# Varying an antibody Fv against acylphosphatase

The target is acylphosphatase from Actinomycetota: MTDVARPDVQACEQVRLTAWVRGRVQGVGFRWWVRARALELGLTGVARNLPDSRVEVVAEGPRERCAELLELLSGVPRHGRPGFVAGVTAEWSTARGGYSGFTQA

The starting Fv, with VH and VL each numbered sequentially: VH: QVQLVQSGAEVKKPGSSVKVSCKASGGTLSDGFVHWVRQAPGQGLEWIGRIFTVDGSTNYNQKFKGRATITADKSTSTAYMELSSLRSEDTAVYYCARYLFLSLLSAEYWGQGTLVTVSS VL: QIQLTQSPSSLSASVGDRVTITCSASSSVFRIYWYQQKPGKAPKAWIYYTDGLASGVPSRFSGSGSGTDYTLTISSLQPEDFATYYCQQRLNSPPTFGGGTKVEIK

Backbone model:
């Protein structure tokens, strides 16, 4: 009956973060690394390769957790971040739902 | 370079309210969190709440829910924290802090602090 | 709400000493942030993401830990390191701070 696995005591507010990551980020394990970080943060969504060599990261969850993922994408490399990030552009919007876990595409 | 400048010290009577301001200079309150933290004399740091300036969403420490109100005015780059029904144990230095992300040339900034003294 | 217990609450040490401060969480957290605060001043971000030094922080500082147990270590204490150090978690709502560790000159 009790939802003891819930990651946040006040976890009703959800947001969507969409981030576009530029650099040497395809073919280097970057999407797998993003998935690992997102799962640790309790986020749902996807990291996908785009045809223009960027990686698109869509993450849904609490604002603090999404902001932390953005910092991991855009800041100094941590937790063995592969490749090289030249820059990140981000957009915030209303969470839509529809993701199960965090996947690579 | 962002700098956070807070309003001056205040002396208040029990039961009254105080509103502390926190103005960003050298930048804006455009995309991040503004947190409010207090420190009673000789004590540690206590989180009061935060506002997410992108959408105005607030979150409060339950200890202060109903007494604390955090707002932001983007046109003046100023955040506010109002605490009502003041008691002597609310005597503290009140800090604002802004957490920004590295992709936005950001760092963590703290205001200088505002001493609020509640006494009869 | 996650409680952070720092140990020790205060310590006296000499210049050159190795100092270790612990931060224990009441349940697992993802990472810990550390702040340095000197009397009359606002806290300064010191260590982020458990082990990353903030800009301008000397390399004698280090952080480590996982799960519930985290440490801040100063390999060779210097006069400017006498301050109070706080740990913080901020990914589980509400954000919480440890009670602080005051580092004093012996």
């Amino acid at each position: 009956m009790t939802d003891v696995a819930r990651p946040d005591v006040q976890a009703c507010e959800q947001v969507r973060l969409t981030a576009w990551v530029r650099g040497r980020v395809q073919g280097v394990g970057f999407r797998w690394w993003v998935r690992a970080r997102a799962l640790e943060l309790g986020l749902t969504g996807v990291a996908r390769n785009l045809p223009d060599s960027r990686v698109e990261v869509v993450a849904e969850g609490p604002r603090e957790r999404c902001a932390e993922l953005l910092e991991l994408l855009s800041g100094v490399p941590r937790h063995g971040r592969p490749g090289f990030v030249a820059g990140v552009t981000a957009e915030w919007s209303t969470a839509r739902g529809g993701y199960s876990g965090f996947t690579q595409a | 370079q962002v700098q956070l400048v807070q309003s001056g010290a205040e002396v208040k009577k029990p039961g009254s309210s105080v509103k502390v301001s926190c103005k960003a200079s050298g930048g804006t309150l455009s995309d991040g969190f503004v947190h409010w933290v207090r420190q009673a004399p000789g004590q540690g740091l206590e989180w009061i709440g935060r506002i997410f300036t992108v959408d105005g969403s607030t979150n409060y420490n339950q200890k202060f829910k109903g007494r604390a109100t955090i707002t932001a005015d983007k046109s003046t780059s100023t955040a506010y924290m109002e605490l009502s029904s003041l008691r002597s144990e609310d005597t503290a230095v009140y800090y604002c802090a802004r957490y920004l992300f590295l992709s936005l040339l950001s760092a963590e900034y703290w205001g200088q602090g505002t001493l609020v003294t509640v006494s009869s | 709400q996650i409680q952070l217990t720092q140990s020790p609450s205060s310590l006296s040490a000499s210049v050159g000493d190795r100092v270790t401060i612990t931060c224990s969480a009441s349940s697992s957290v993802f990472r810990i942030y550390w702040y340095q605060q000197k009397p009359g001043k606002a806290p300064k971000a010191w260590i982020y993401y458990t082990d990353g030094l903030a800009s301008g922080v000397p390399s004698r500082f280090s952080g480590s830990g996982s799960g519930t147990d985290y440490t801040l270590t100063i390999s060779s204490l210097q006069p400017e390191d006498f301050a109070t150090y706080y740990c913080q978690q901020r990914l589980n709502s509400p954000p919480t701070f440890g009670g602080g560790t005051k580092v004093e000159i012996k």

All structures and outcomes here are computed predictions, with no measurement behind them.

## CDR-H3 and the light chain loops

Trial 1 combines VH L102S/VL G52S, and the pair ranks higher than the start. In CDR-L2, VL G52 only grazes the target's R78, whereas serine brings a hydroxyl and forms a hydrogen bond with it. In CDR-H3, VH L102 brushes target S74 and G75, and the smaller serine stays in similarly light contact, now with target L70, E71 and S74. The new hydrogen bond is a plausible source of the gain, though neither mutation is tested alone. Both are carried forward in the running best.

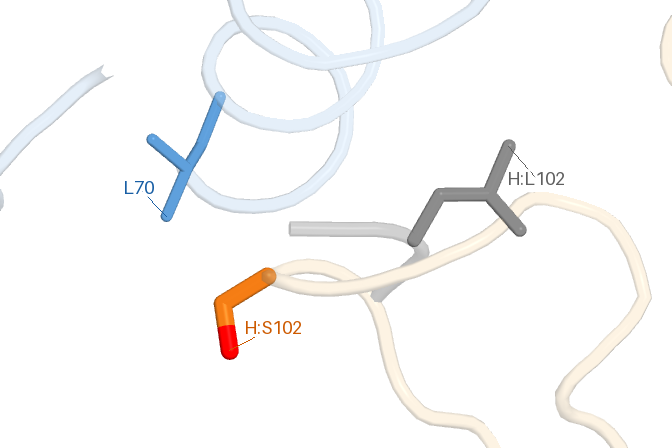
VH L102S near target L70, with the old binder laid onto the new pose, the old side chain in gray, the new one in orange and the target in blue. Dashes in these pictures mark polar contacts in a single prediction; the description keeps to bonds found in a majority of the models.

In trial 2, VH F101D/VL L91F ranks far lower than the running best. VH F101 in CDR-H3 rests against target A67. VL L91 in CDR-L3 lies against target L41, R65 and E68, and its backbone hydrogen bonds to that arginine. The variant cannot be placed reliably on the target, so its new contacts are unknown. Aspartate may be costly beside a nonpolar alanine, and phenylalanine may crowd the space that leucine fills. Neither is kept.

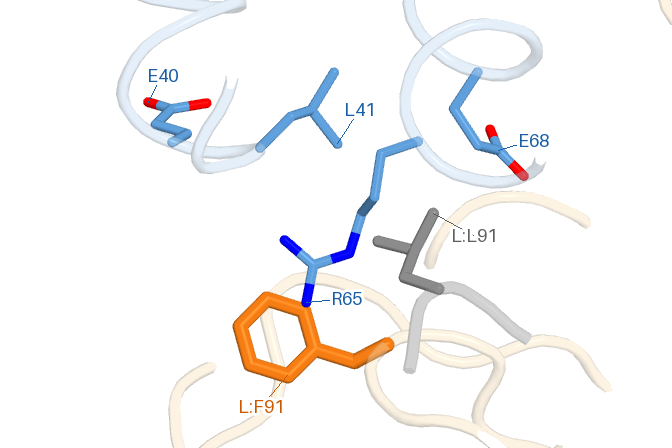
VL L91F laid onto the earlier design's pose, with target E40, L41, R65 and E68.

Trial 3 replaces two tyrosines, VL Y33L/Y49F, and ranks far lower. VL Y33 in CDR-L1 hydrogen bonds to target E68, while VL Y49 in CDR-L2 lies against target E71 and R78. Leucine cannot make that side-chain bond, and phenylalanine keeps the ring but drops the hydroxyl. No dependable complex emerges, but a reasonable inference is that one or both hydroxyls matter beside these glutamates. The tyrosines stay.

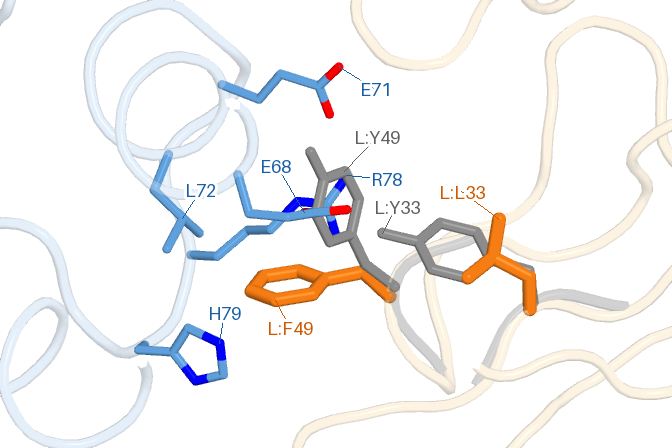
VL Y33L/Y49F laid onto the earlier design's pose, with target E68, E71, L72, R78 and H79.

## Inside CDR-H3 and CDR-H1

VH L100N, in trial 4, ranks far lower. This CDR-H3 leucine has no consistent contact with the target, and the variant's placement is uncertain, so contacts do not explain the result. Perhaps the leucine supports the loop's shape in a way that polar asparagine cannot.

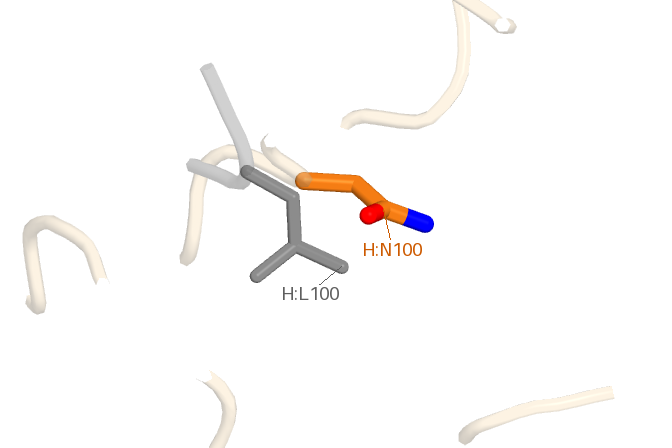
VH L100N, with no target residue close enough to be drawn.

Trial 5 makes VH F33E, which also ranks far lower. The CDR-H1 phenylalanine spreads its ring across R63, E64 and A67 on a target helix. Such a ring can cover both an alanine and the hydrocarbon stems of charged residues. Glutamate offers less of that surface and would put a negative charge near target E64, which may be why the variant has no convincing modelled fit.

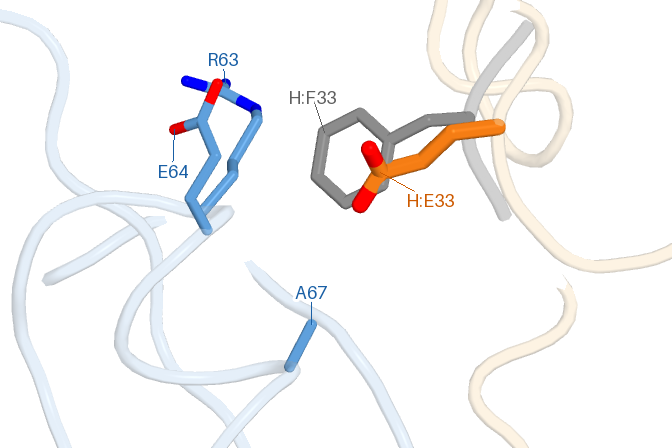
VH F33E laid onto the earlier design's pose, with target R63, E64 and A67.

## CDR-L2 and the target's R78

With VL S52K, trial 6 ranks far lower and leaves the binding geometry unresolved. The serine it removes hydrogen bonds to target R78. Arginine donates hydrogen bonds, and a serine hydroxyl can accept one, but a charged lysine amine cannot. Its extra length and like charge probably add to the mismatch.

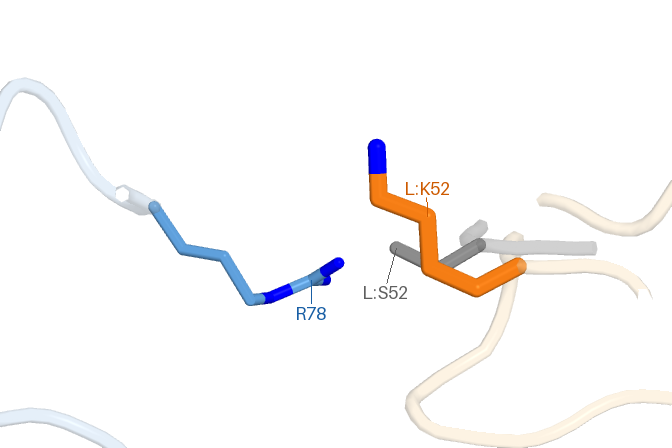
VL S52K beside target R78.

Trial 7, VH L105I/VL S52T, ranks about level with the running best. Threonine preserves the hydrogen bond to target R78 and adds close contact with it. In CDR-H3, VH L105 has no regular target partner, and isoleucine just reaches target S74. Elsewhere, VL F30 loses its contact with target E40. The result fits the idea that a small hydroxyl-bearing residue suits VL position 52, but the pair brings no net gain and is not carried forward.

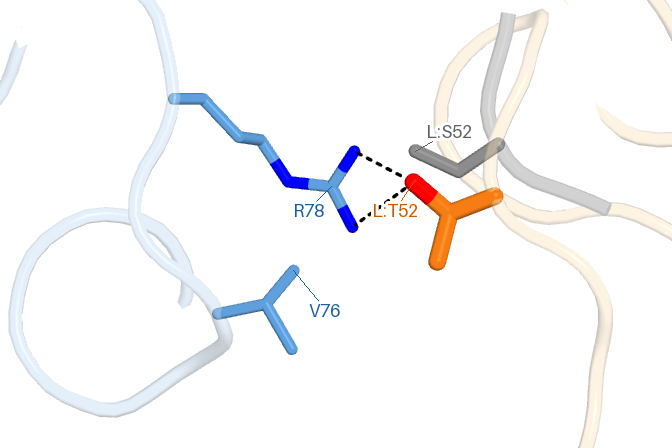
VL S52T with target V76 and R78.

## Aromatic side chains across the interface

In trial 8, the single mutation VH F52H ranks far lower. The CDR-H2 phenylalanine sits against target R63 and W92, whose flat guanidinium and indole groups are good partners for a nonpolar ring. Histidine is aromatic too, but smaller and more polar, and it yields no trustworthy complex. A ring alone seems insufficient here.

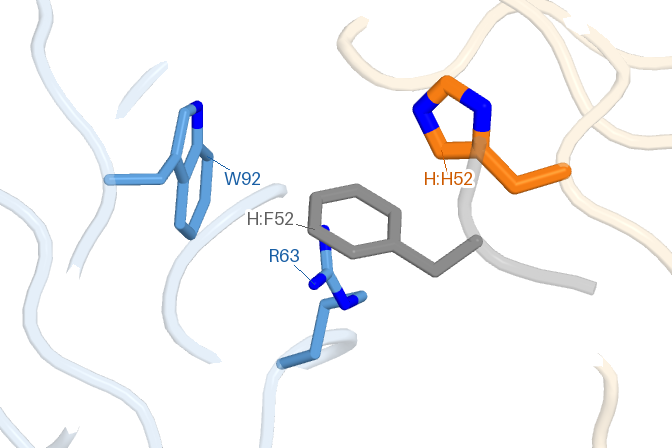
VH F52H with target R63 and W92.

Trial 9 pairs VL F30D/Y48W and ranks far lower. VL F30 in CDR-L1 leans on target E40, while the framework residue VL Y48 only skims target R78. Aspartate could repel the glutamate, and the larger tryptophan could disturb the base of CDR-L2. Without a reliable structure or either mutation alone, the two effects cannot be separated.

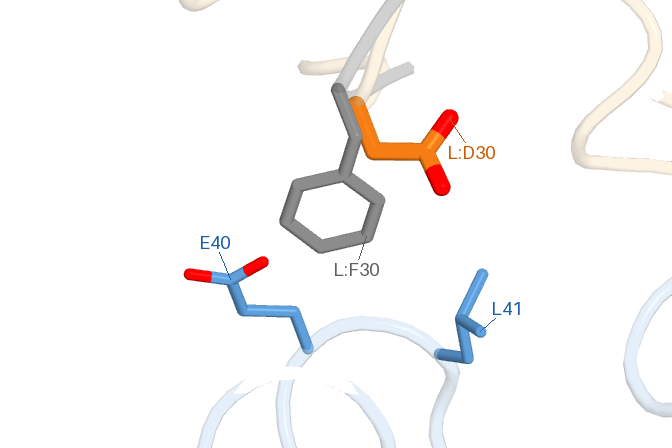
VL F30D laid onto the earlier design's pose, with target E40 and L41.

VH F33H/VL F30K ranks far lower in trial 10, with no clear docking arrangement. The VH mutation replaces the ring over target R63, E64 and A67, and the VL mutation replaces the one against target E40. Lysine might look like a natural partner for that glutamate, but any attraction is not enough to make this pair work.

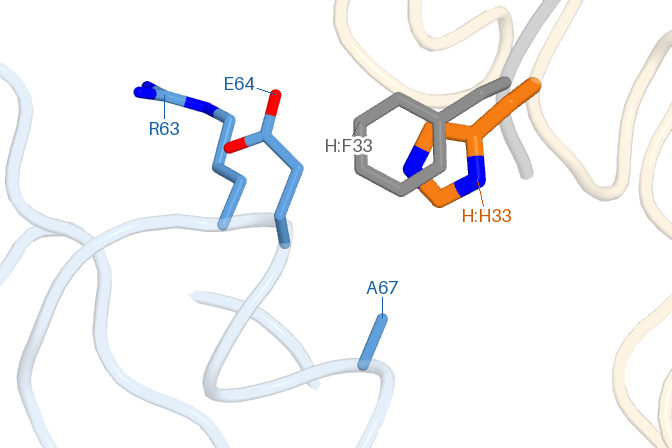
VH F33H laid onto the earlier design's pose, with target R63, E64 and A67.

Trial 11, VH F33H/VL F30N, again ranks far lower. The same phenylalanines are removed, and the complex remains uncertain with a neutral amide in place of the lysine. The shared histidine could account for both results, which would agree with the effect of glutamate at VH position 33. A polar residue at VL position 30 may carry its own cost.

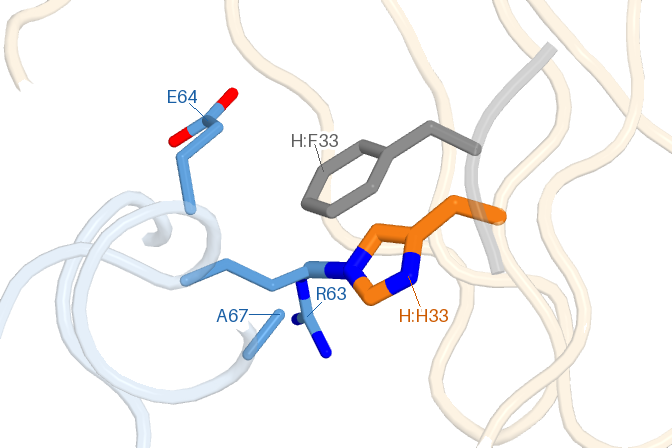
VH F33H beside target R63, E64 and A67.

For trial 12 the mutations are VH T58Y/VL Y49K, and the design ranks far lower. VH T58 in CDR-H2 has only a glancing contact with target E13, whereas VL Y49 lies along target E71 and R78. Lysine could attract the glutamate, but it gives up the ring and may repel the arginine. The variant has no settled position on the target, and the added bulk in VH could also be responsible.

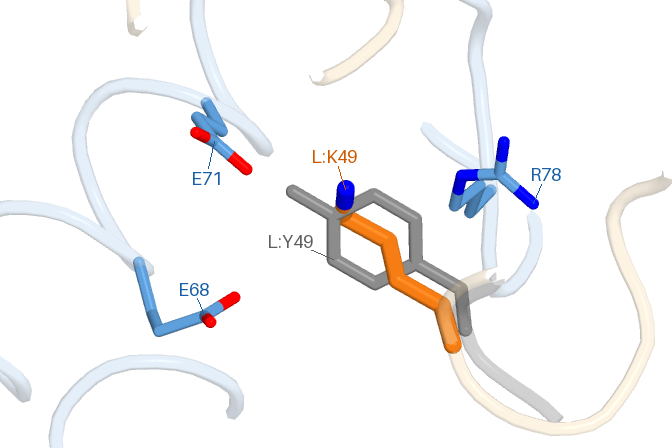
VL Y49K laid onto the earlier design's pose, with target E68, E71 and R78.

Trial 13 introduces VH R50K/VL Y49L and ranks far lower, again without a credible complex. VH R50 in CDR-H2 forms salt bridges with target E13 and E64. Lysine keeps the charge but lacks the broad, forked end that helps arginine span acidic partners. Leucine, meanwhile, offers target E71 and R78 neither a ring nor a hydroxyl. Every variant that replaces VL Y49 fares badly, though always alongside another mutation. The running best is still the design from trial 1.

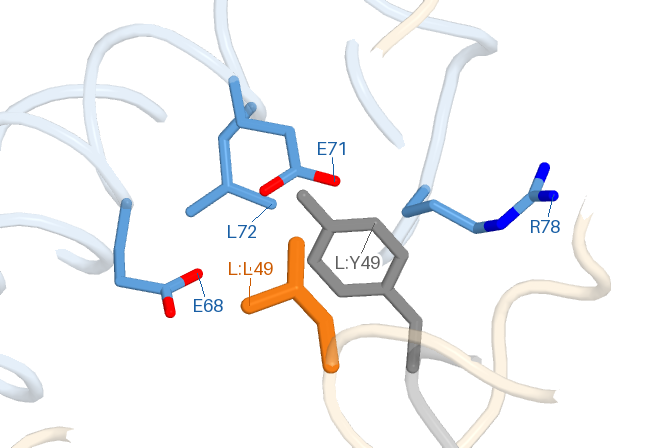
VL Y49L with target E68, E71, L72 and R78.

VL F30L, in trial 14, ranks higher and becomes the running best. Leucine keeps the contact that phenylalanine makes with target E40, and over in CDR-H3, VH S106 gains a hydrogen bond to target E71. As the only mutation, the leucine earns the credit, although its local contacts do not show why. A smaller nonpolar side chain may let the Fv settle a little differently. That would fit the poor showing of aspartate, lysine and asparagine here, though none of those is tested alone.

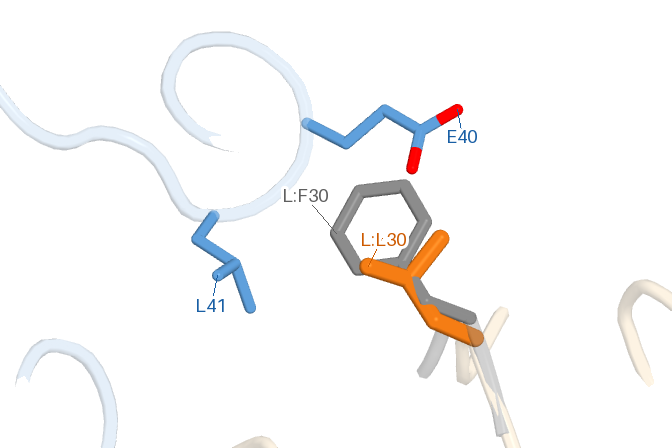
VL F30L with target E40 and L41.

## The heavy chain loops along the target helix

Trial 15, VH F33S/S106T, ranks far lower than the new running best and gives no reliable structure. Serine is too small to cover target R63, E64 and A67 as VH F33 does. Threonine adds a methyl group to VH S106, which hydrogen bonds to target E71. Losing the ring is the likelier cause, given trial 5, but this pair cannot establish that.

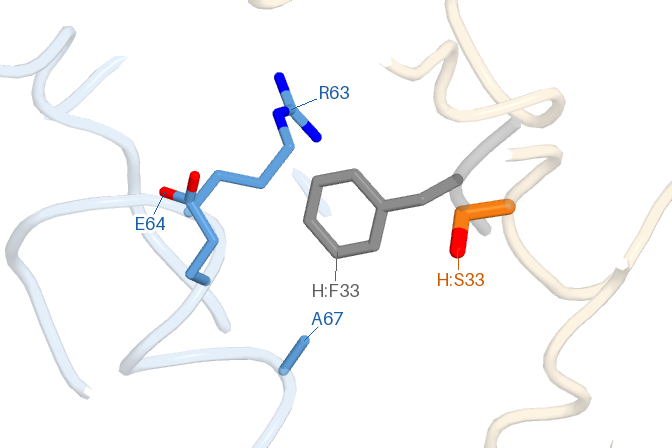
VH F33S with target R63, E64 and A67.

In trial 16, VH S103L ranks about the same as the running best. The CDR-H3 serine lightly touches target S74 and G75, and leucine manages only a marginal contact with the former. Nearby, VH F101 gains a contact with target W92, to no net benefit. The added nonpolar surface apparently finds little to cover, and the serine stays.

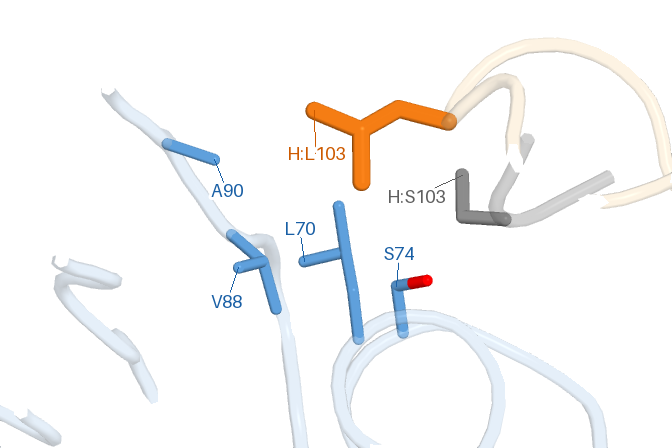
VH S103L with the old binder laid onto the new pose, showing target L70, S74, V88 and A90.

Trial 17 combines VH G32L/S106T and ranks higher, so both mutations are kept. VH G32 in CDR-H1 has no lasting target contact, while leucine reaches target A67 and W92, nonpolar partners well suited to it. At VH position 106, threonine trades serine's hydrogen bond for close packing against target E71. The leucine's new contacts are an appealing explanation, but neither mutation is isolated. Threonine is evidently tolerated here, which points further toward VH F33S as the problem in trial 15.

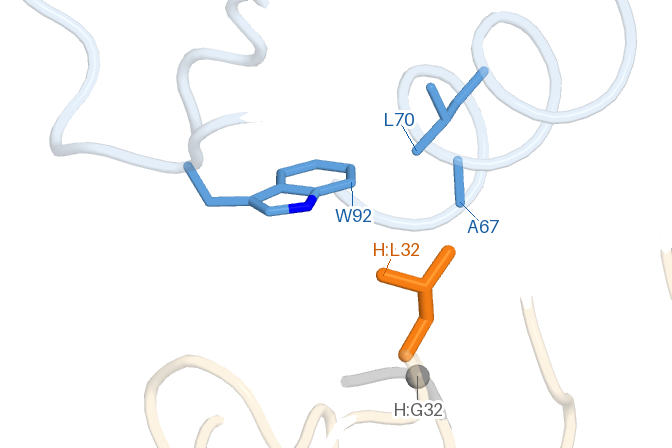
VH G32L with target A67, L70 and W92.

## The whole interface

The design from trial 17 is the overall best and ranks far higher than the start. It carries VH G32L/L102S/S106T and VL F30L/G52S, and its interface is predicted with confidence.

Its sequence is: VH: QVQLVQSGAEVKKPGSSVKVSCKASGGTLSDLFVHWVRQAPGQGLEWIGRIFTVDGSTNYNQKFKGRATITADKSTSTAYMELSSLRSEDTAVYYCARYLFSSLLTAEYWGQGTLVTVSS VL: QIQLTQSPSSLSASVGDRVTITCSASSSVLRIYWYQQKPGKAPKAWIYYTDSLASGVPSRFSGSGSGTDYTLTISSLQPEDFATYYCQQRLNSPPTFGGGTKVEIK

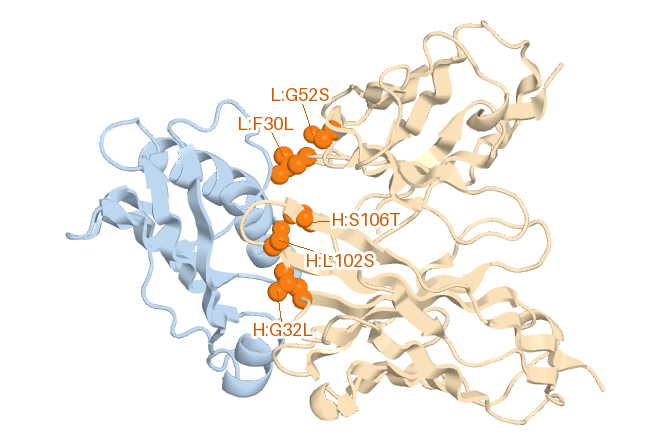
The whole final complex, with the target in pale blue, the binder in pale orange and the side chains that differ from the start as orange spheres.

The predictions favor nonpolar cover over the target patch formed by R63, A67 and W92. VH L32, F33, F52 and V54 supply it, and the two phenylalanines have the clearest support, since a single polar replacement at either ranks far lower. Beside them, CDR-H3 follows the helix: VH F101 meets target L70 and S74, VH T106 meets target E71, and VH L104 forms a backbone-to-backbone hydrogen bond with target S74.

Around that patch, the modelled interface matches charge to charge. VH R50 pairs with target E64, VH D55 with target R63, VL R31 with target E68 and VL D51 with target R78, although no trial isolates these salt bridges. The light chain also offers hydroxyls, with VL Y33 bonding to target E68, VL Y49 to target E71, and a small serine or threonine at VL position 52 to target R78. Near target E40 and L41, leucine is favored over phenylalanine at VL position 30, while VL L91 holds against target R65.

For predicted binding, the things to avoid are polar or charged replacements for VH F33 and F52, lysine at VL position 52, and asparagine in place of VH L100, even though that leucine has no steady hold on the target. The paired mutations also suggest keeping the light chain's interface tyrosines and leaving VL position 30 nonpolar.